# Reading the interface between a minibinder and PurS

The target is PurS, a subunit of phosphoribosylformylglycinamidine synthase from Lactobacillaceae, and the binder is a 63-residue miniprotein.

Target sequence: MALAKVYVNYKKSILNPEAEAVHKALKRLGYGDIEDVKLGKYFELTIADGKSKAEIDKEINEICDKLLANYNMENYHYEIVETEAAQ

Starting binder sequence: SEHEENFRAMRELLADPDIPPWTLREPARFARAYLGEYGPEFSPSFRREFERFVRRAEAAAAQ

Co-folded model of the target and the binder:
């Protein structure tokens, strides 16, 4: 089994209203030293055996490009942790 | 401006015919929240365009 940990974040040019709401709340609660808040998505994809590392990389990139990240507004990166193949 | 660039990105995403309807729900929620947070900064004409877009996006997401 392999596990892909996928991190999706908004591009720098995109203002995130939920993150801004959190940031404003932190200021009101007394945490004015927090300069910025970023809020993104996290996915864990459990991958069945039978594919090489290269095949898994290709597949994860396709899934992110087509489904998990909105191309116009988000970027992604991921890590693969293999539990049944050599690491 | 940043708002104009962000609005363009949202419109392009919603206009993509290959996007499954379920993915439109997140962009609609984002757009509504964006209007709530940043709407006071909009010019009247930009606000009207953005509000119309938000209603379209929410209607699309409900299908």
């Amino acid at each position: 089994m392999a596990l892909a940990k996928v991190y999706v974040n908004y591009k720098k040019s995109i203002l995130n209203p939920e993150a801004e709401a959190v940031h404003k709340a932190l200021k009101r609660l007394g945490y004015g030293d927090i300069e910025d808040v970023k809020l993104g998505k996290y996915f864990e994809l459990t991958i069945a055996d039978g594919k090489s590392k290269a095949e898994i990389d290709k597949e994860i990139n396709e899934i992110c490009d087509k489904l998990l990240a909105n191309y116009n507004m988000e970027n992604y990166h991921y890590e693969i942790v293999e539990t049944e193949a050599a690491q | 401006s940043e708002h104009e660039e962000n609005f363009r990105a949202m419109r392009e995403l919603l206009a993509d015919p290959d996007i499954p309807p379920w993915t439109l729900r997140e962009p609609a929620r984002f757009a509504r929240a964006y209007l709530g947070e940043y709407g006071p900064e909009f010019s009247p004409s930009f606000r009207r365009e953005f509000e119309r877009f938000v209603r379209r996006a929410e209607a699309a997401a409900a299908q």

All structures and binding outcomes described here are computed, and none has been measured.

The site on PurS includes a loop from Ser13 to Asn16, which leads into a helix bearing Pro17, Glu20 and Lys24. Another stretch runs from the helical Lys66 and Leu67 into a loop containing Asn70, Asn72 and Met73. Strands contribute Tyr10, Lys41 and Glu74. The binder meets this surface with its first two helices.

Each variant makes one replacement in the incumbent, the best design so far, and is judged against it. Replacements always refer to binder positions.

## Around the target's Leu15 and Pro17

Swapping in H3W is predicted to give a far weaker binder. His3, in the binder's first helix, only grazes the target's Leu15, yet with tryptophan there the model cannot place the binder reliably. The larger ring may be hard to accommodate, but so slight a contact does not explain so large a loss. His3 stays.

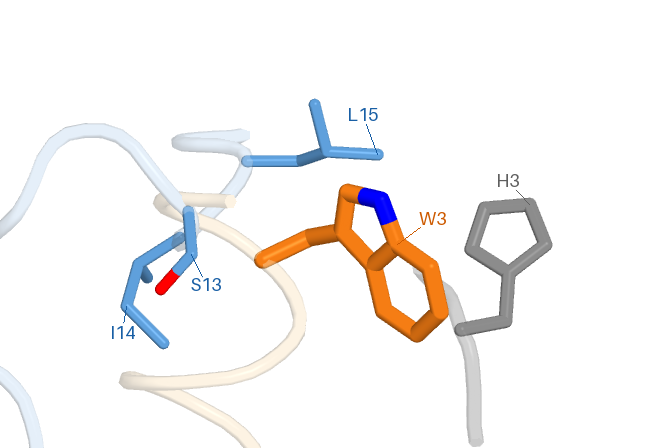
H3W laid onto the earlier design's pose, with the old side chain in gray, the new one in orange, and target residues Ser13, Ile14 and Leu15 in blue. Throughout, dashed lines are the polar contacts of just the one model drawn; some don't hold up in repeat predictions, and the text doesn't count them.

With Y38V, the binder is expected to hold the target much less firmly. Tyr38, in the binder's second helix, rests against the target's Leu15 and Pro17, whereas the valine variant has no dependable bound structure. A short, branched side chain probably cannot cover the nonpolar surface that the ring spans. Tyr38 is kept.

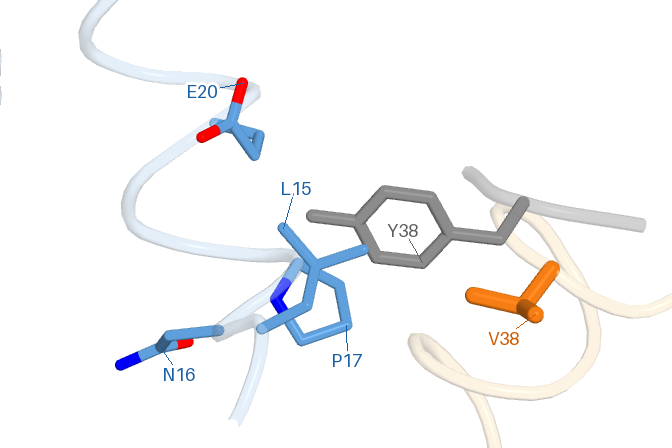
Y38V beside target residues Leu15, Asn16, Pro17 and Glu20.

By prediction, E37D leaves the binder attached far less tightly. Glu37, in the binder's second helix, lies against the target's Pro17 and Glu20 and forms a salt bridge with its Lys24. Aspartate keeps the charge but is one methylene shorter, so it may fall short of the lysine. That remains an inference, since the variant's placement is uncertain. Glu37 stays.

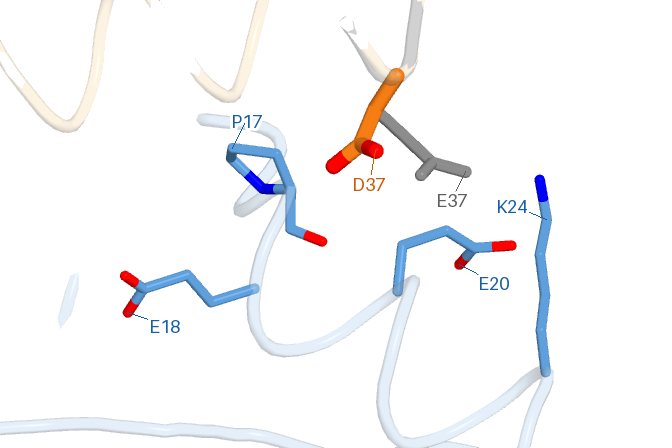
E37D laid onto the earlier design's pose, with target residues Pro17, Glu18, Glu20 and Lys24.

## The flanks, at the target's Leu67, Asn72 and Lys24

Carrying T23L, the modelled complex appears far less stable than the incumbent. Thr23, early in the binder's second helix, makes only glancing contact with the target's Leu67. Leucine might seem a natural partner for another leucine, but no convincing bound arrangement emerges. Added nonpolar bulk alone seems not to serve here, and the replacement is dropped.

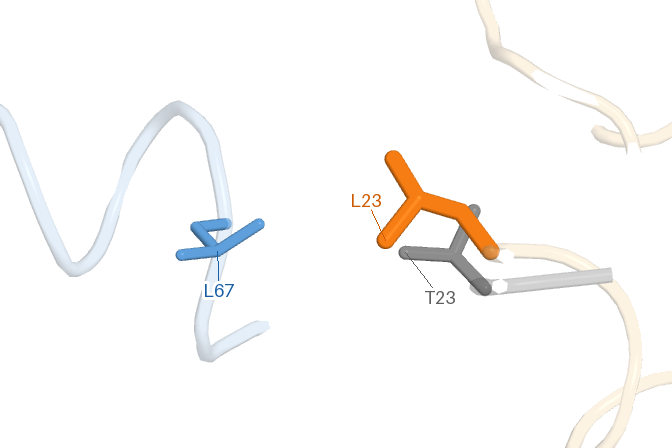
T23L laid onto the earlier design's pose, next to the target's Leu67.

The E12A replacement leaves predicted affinity about where it was. Glutamate and alanine alike just brush the target's Asn72 from the binder's first helix, which suggests that the carboxylate contributes little. With no gain, the incumbent keeps Glu12.

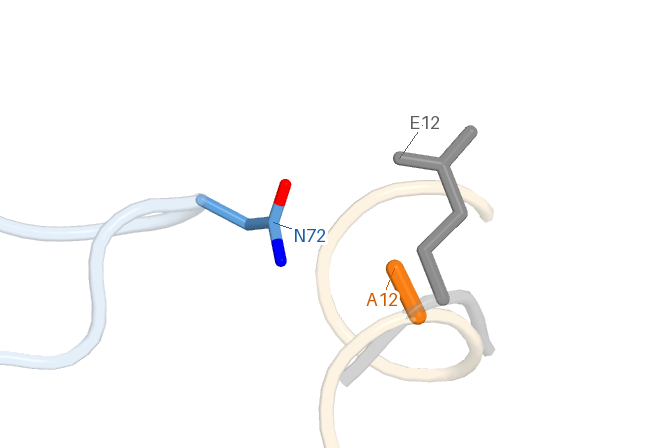
E12A near the target's Asn72.

The model says E37R weakens the interface. Arginine gives up the glutamate's salt bridge to the target's Lys24. In principle it could pair with the target's Glu20, whose like charge sits close to the glutamate, but there is no trustworthy structure to show this. The loss is smaller than with aspartate, hinting that both length and charge matter. Glu37 is retained.

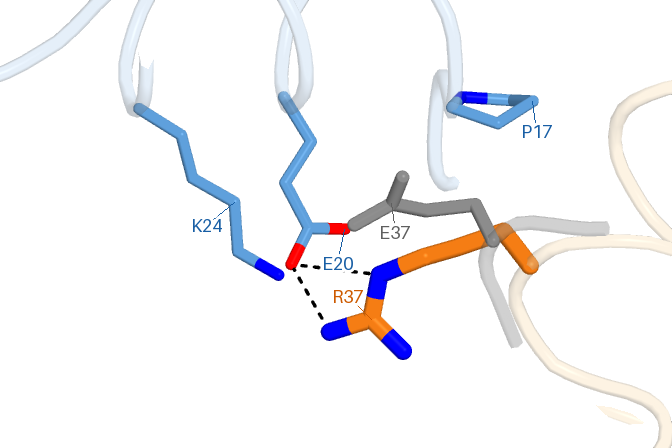
E37R with target residues Pro17, Glu20 and Lys24.

Swapping in T23Q should, by computation, make a stronger binder. Where threonine hardly reaches the target's Leu67, glutamine settles against it and hydrogen-bonds to the backbone of the target's Lys66. Given the result with leucine, the polar amide is the likely source of the gain, since backbone groups near the end of a helix often have bonding capacity to spare. This variant becomes the incumbent.

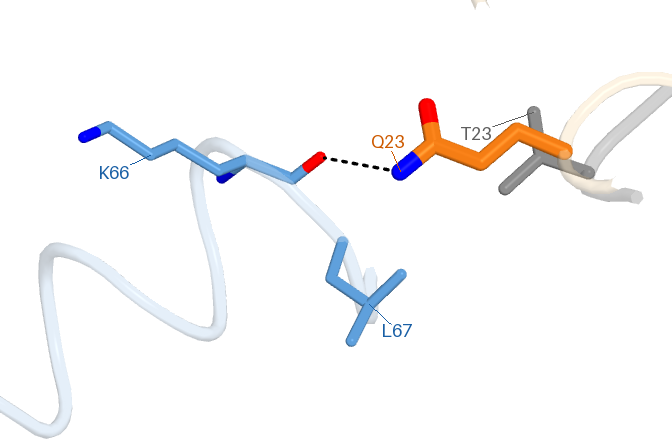
T23Q beside target residues Lys66 and Leu67.

With L13E, the binder is predicted to hold the target about as firmly. Leu13, in the binder's first helix, leans on the target's Asn70. Glutamate keeps that contact and adds the target's Met73, but the binder's Gln23 loses its hydrogen bond to the target's Lys66. The gain and loss may offset each other, and Leu13 stays.

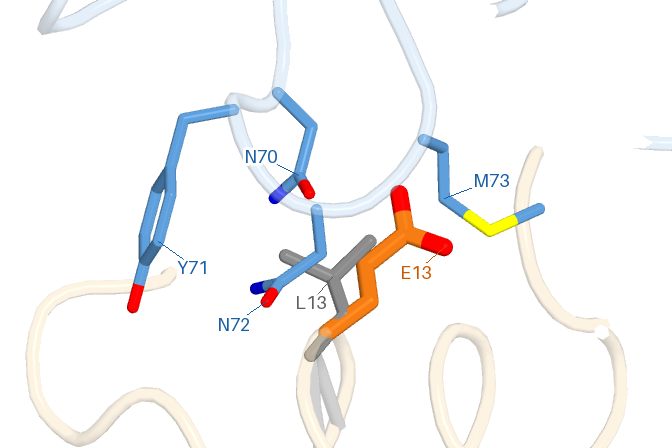
L13E with target residues Asn70, Tyr71, Asn72 and Met73.

## The middle, around the target's Tyr10, Lys41 and Met73

F30V is expected to leave the binder bound far less tightly. Phe30 projects from the binder's second helix to nestle among the target's Tyr10, Ile14, Asn16, Pro17 and Met73, linking separate stretches of the target chain. With valine, the model settles on no clear binding mode, plausibly because much of this largely nonpolar space goes unfilled. The incumbent stands.

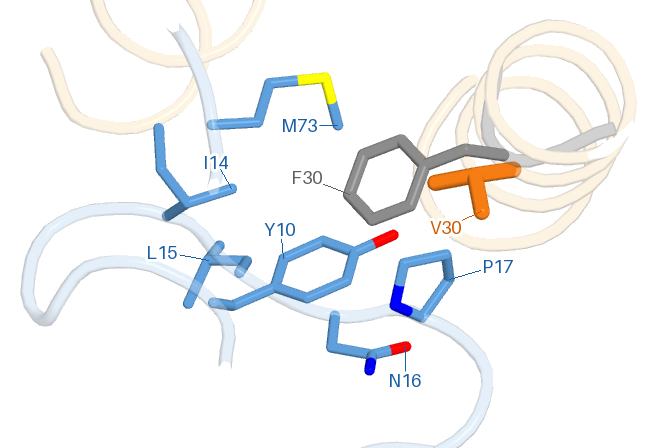
F30V among target residues Tyr10, Ile14, Leu15, Asn16, Pro17 and Met73.

Carrying F30Y, the computed complex looks much less stable than the incumbent. Tyrosine still meets the target's Tyr10, Pro17 and Met73 and gains a hydrogen bond to its Leu15 backbone, but the contacts with its Ile14 and Asn16 disappear. Accommodating the hydroxyl probably shifts the ring, and burying it means stripping away water. A new hydrogen bond need not repay such costs. Phe30 is kept.

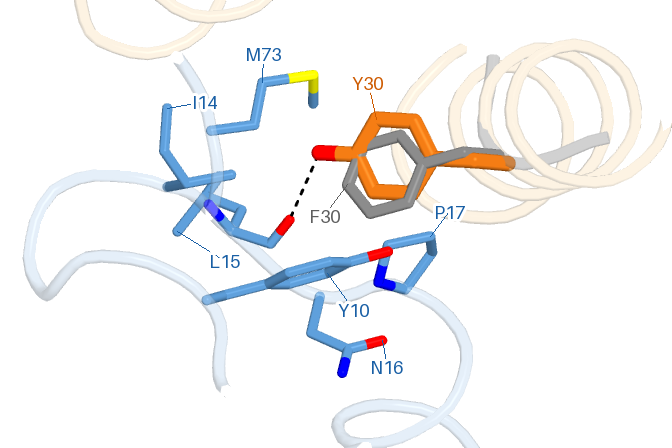
F30Y among target residues Tyr10, Ile14, Leu15, Asn16, Pro17 and Met73.

The E26Y replacement severely compromises predicted affinity. Glu26, in the binder's second helix, lies along the target's Lys41 and forms a salt bridge with it, despite the like charge of the target's Glu74 nearby. The tyrosine variant cannot be positioned with confidence. Lost charge pairing, added bulk or both could be responsible, and Glu26 stays.

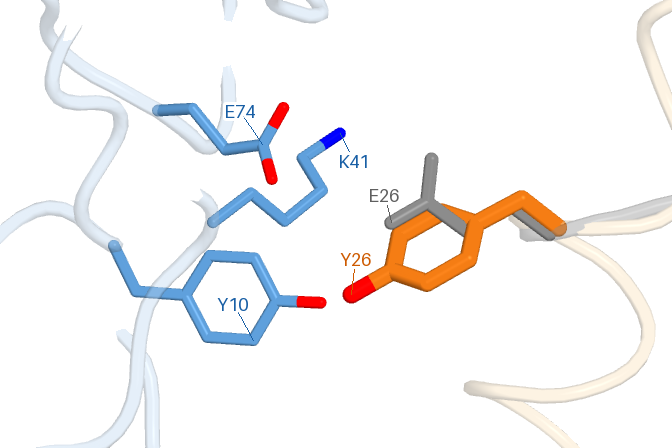
E26Y laid onto the earlier design's pose, with target residues Tyr10, Lys41 and Glu74.

According to the model, A9S leaves the interface about as strong as before. Both alanine and serine skim the target's Ile14, Asn72 and Met73 from the binder's first helix. The hydroxyl seems to fit without finding useful work, so Ala9 remains.

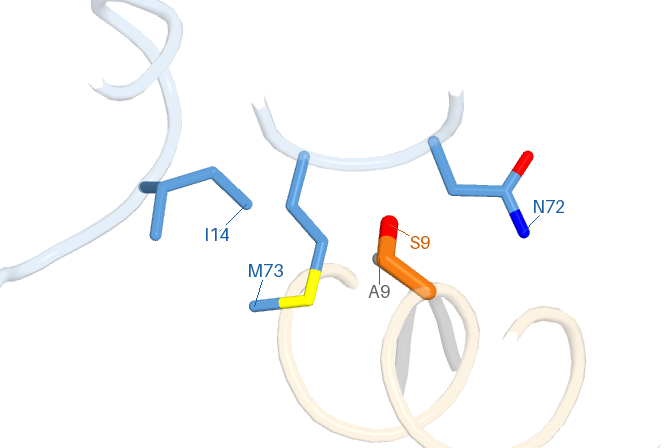
A9S near target residues Ile14, Asn72 and Met73.

Swapping in P27L is predicted to yield a far stronger binder. Pro27, in the binder's second helix, has no consistent contact with the target, and leucine only brushes the target's Met73. More happens nearby: the binder's Pro20, Trp22 and Gln23 gain contacts with the target's Leu67, Leu68 and Asn70, respectively, while Gln23 gives up its bond to the target's Lys66 backbone.

Proline lacks the backbone NH used in helical hydrogen bonding, so replacing it may let the helix and the preceding loop seat better. This variant, carrying Gln23 and Leu27, becomes the incumbent.

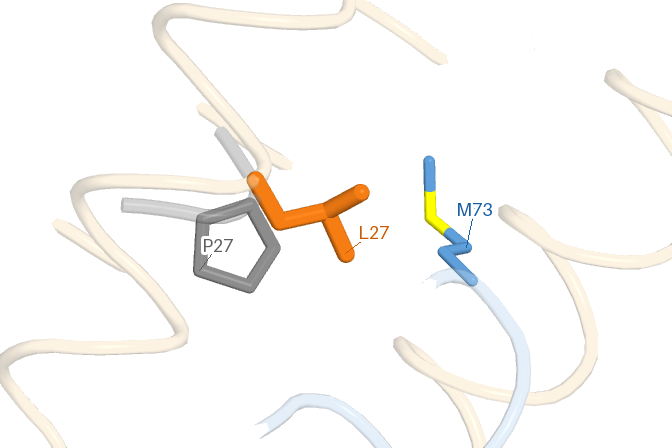
P27L next to the target's Met73.

## Along the target's backbone at Ser13, Leu15 and Leu67

With N6L, the modelled binder holds the target far less firmly. Asn6, in the binder's first helix, hydrogen-bonds to the backbone of the target's Ser13 and Leu15 while touching its Ile14. Leucine keeps the Ile14 contact and reaches the target's Met73, but its side chain cannot form those bonds. The binder's Glu2 also loses contact with the target's Leu15. Nonpolar contact seems a poor substitute for an amide matched to the loop, and Asn6 stays.

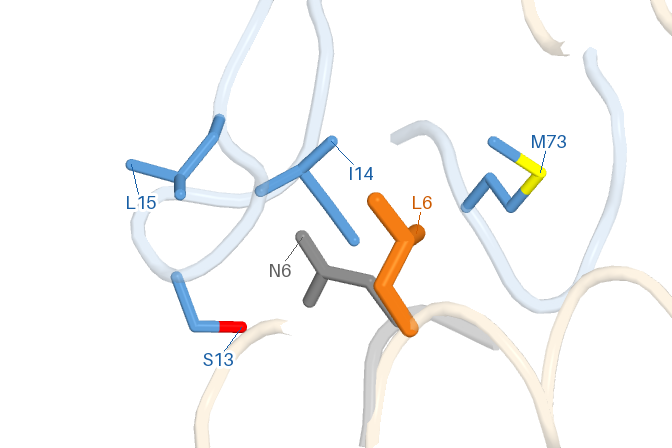
N6L with target residues Ser13, Ile14, Leu15 and Met73.

By prediction, Q23N leaves the binder attached more tightly. In the incumbent, the binder's Gln23 hydrogen-bonds to the backbone of the target's Leu67 and rests against its Asn70. Asparagine preserves the backbone bond and makes a hydrogen bond to Asn70, although the binder's Trp22 loses contact with the target's Leu68. The shorter side chain apparently positions its amide better, and Asn23 is carried forward.

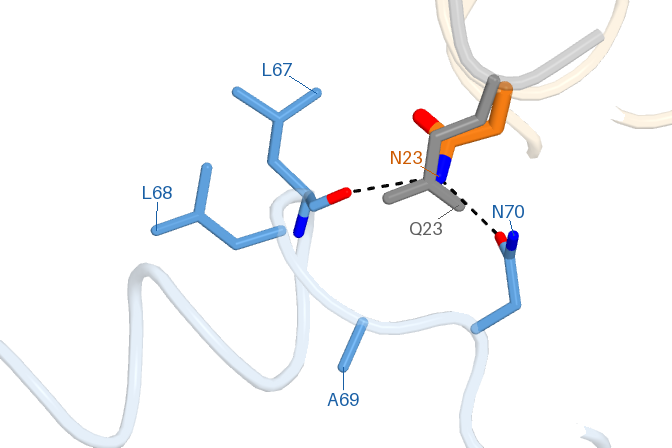
Q23N beside target residues Leu67, Leu68, Ala69 and Asn70.

Carrying N23T, the predicted complex appears far less stable than the incumbent. Restoring the starting threonine trades the hydrogen bonds to the target's Leu67 backbone and Asn70 for faint contact with those residues. The binder's Leu27 is still present, so the amide appears to matter in its own right. Asn23 is kept.

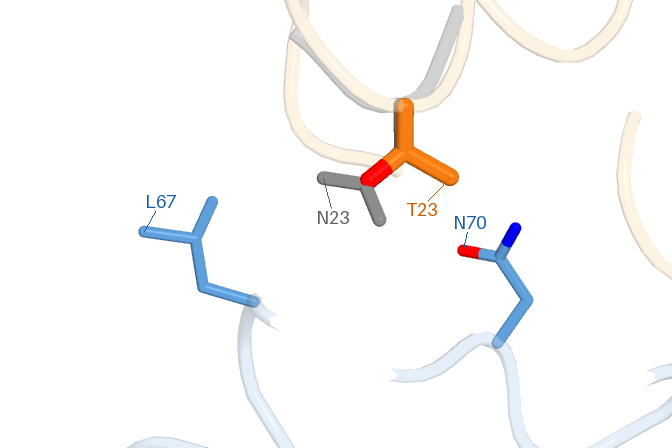
N23T beside target residues Leu67 and Asn70.

## The interface as a whole

The best design overall differs from the start by T23N and P27L, and it is predicted to bind far better.

Final binder sequence: SEHEENFRAMRELLADPDIPPWNLRELARFARAYLGEYGPEFSPSFRREFERFVRRAEAAAAQ

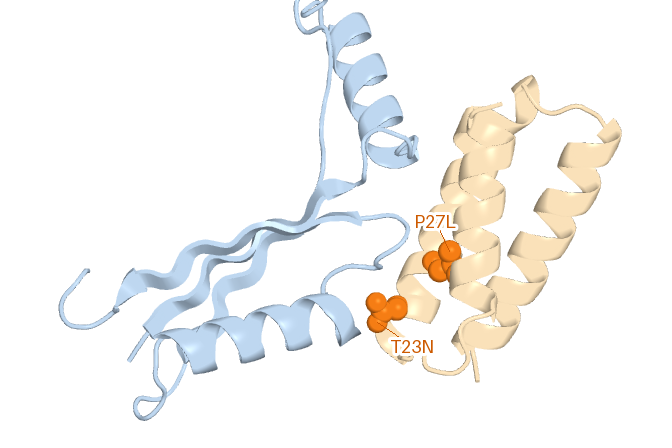
The whole final complex, with the target in pale blue, the binder in pale orange, and the changed side chains, Asn23 and Leu27, as orange spheres.

The predictions favor a binder that covers the target's nonpolar surface with well-fitted rings. The binder's Phe30 sits among the target's Tyr10, Ile14, Pro17 and Met73, while its Tyr38, alongside the untested Tyr34, covers the target's Leu15 and Pro17. Around these, the predictions favor asparagine at binder positions 6 and 23 to hydrogen-bond to the target's backbone, and glutamate at 26 and 37 to pair with the target's Lys41 and Lys24. Position 27 does much better with helix-friendly leucine than with proline. Positions 9, 12 and 13 tolerate the replacements tried.

The predictions argue against shrinking the rings at binder positions 30 and 38, adding a hydroxyl at 30, and shortening the acid or reversing its charge at 37. They also disfavor tryptophan at 3, tyrosine at 26, threonine at 23, and leucine at 6 or 23, where an amide can engage the target's backbone.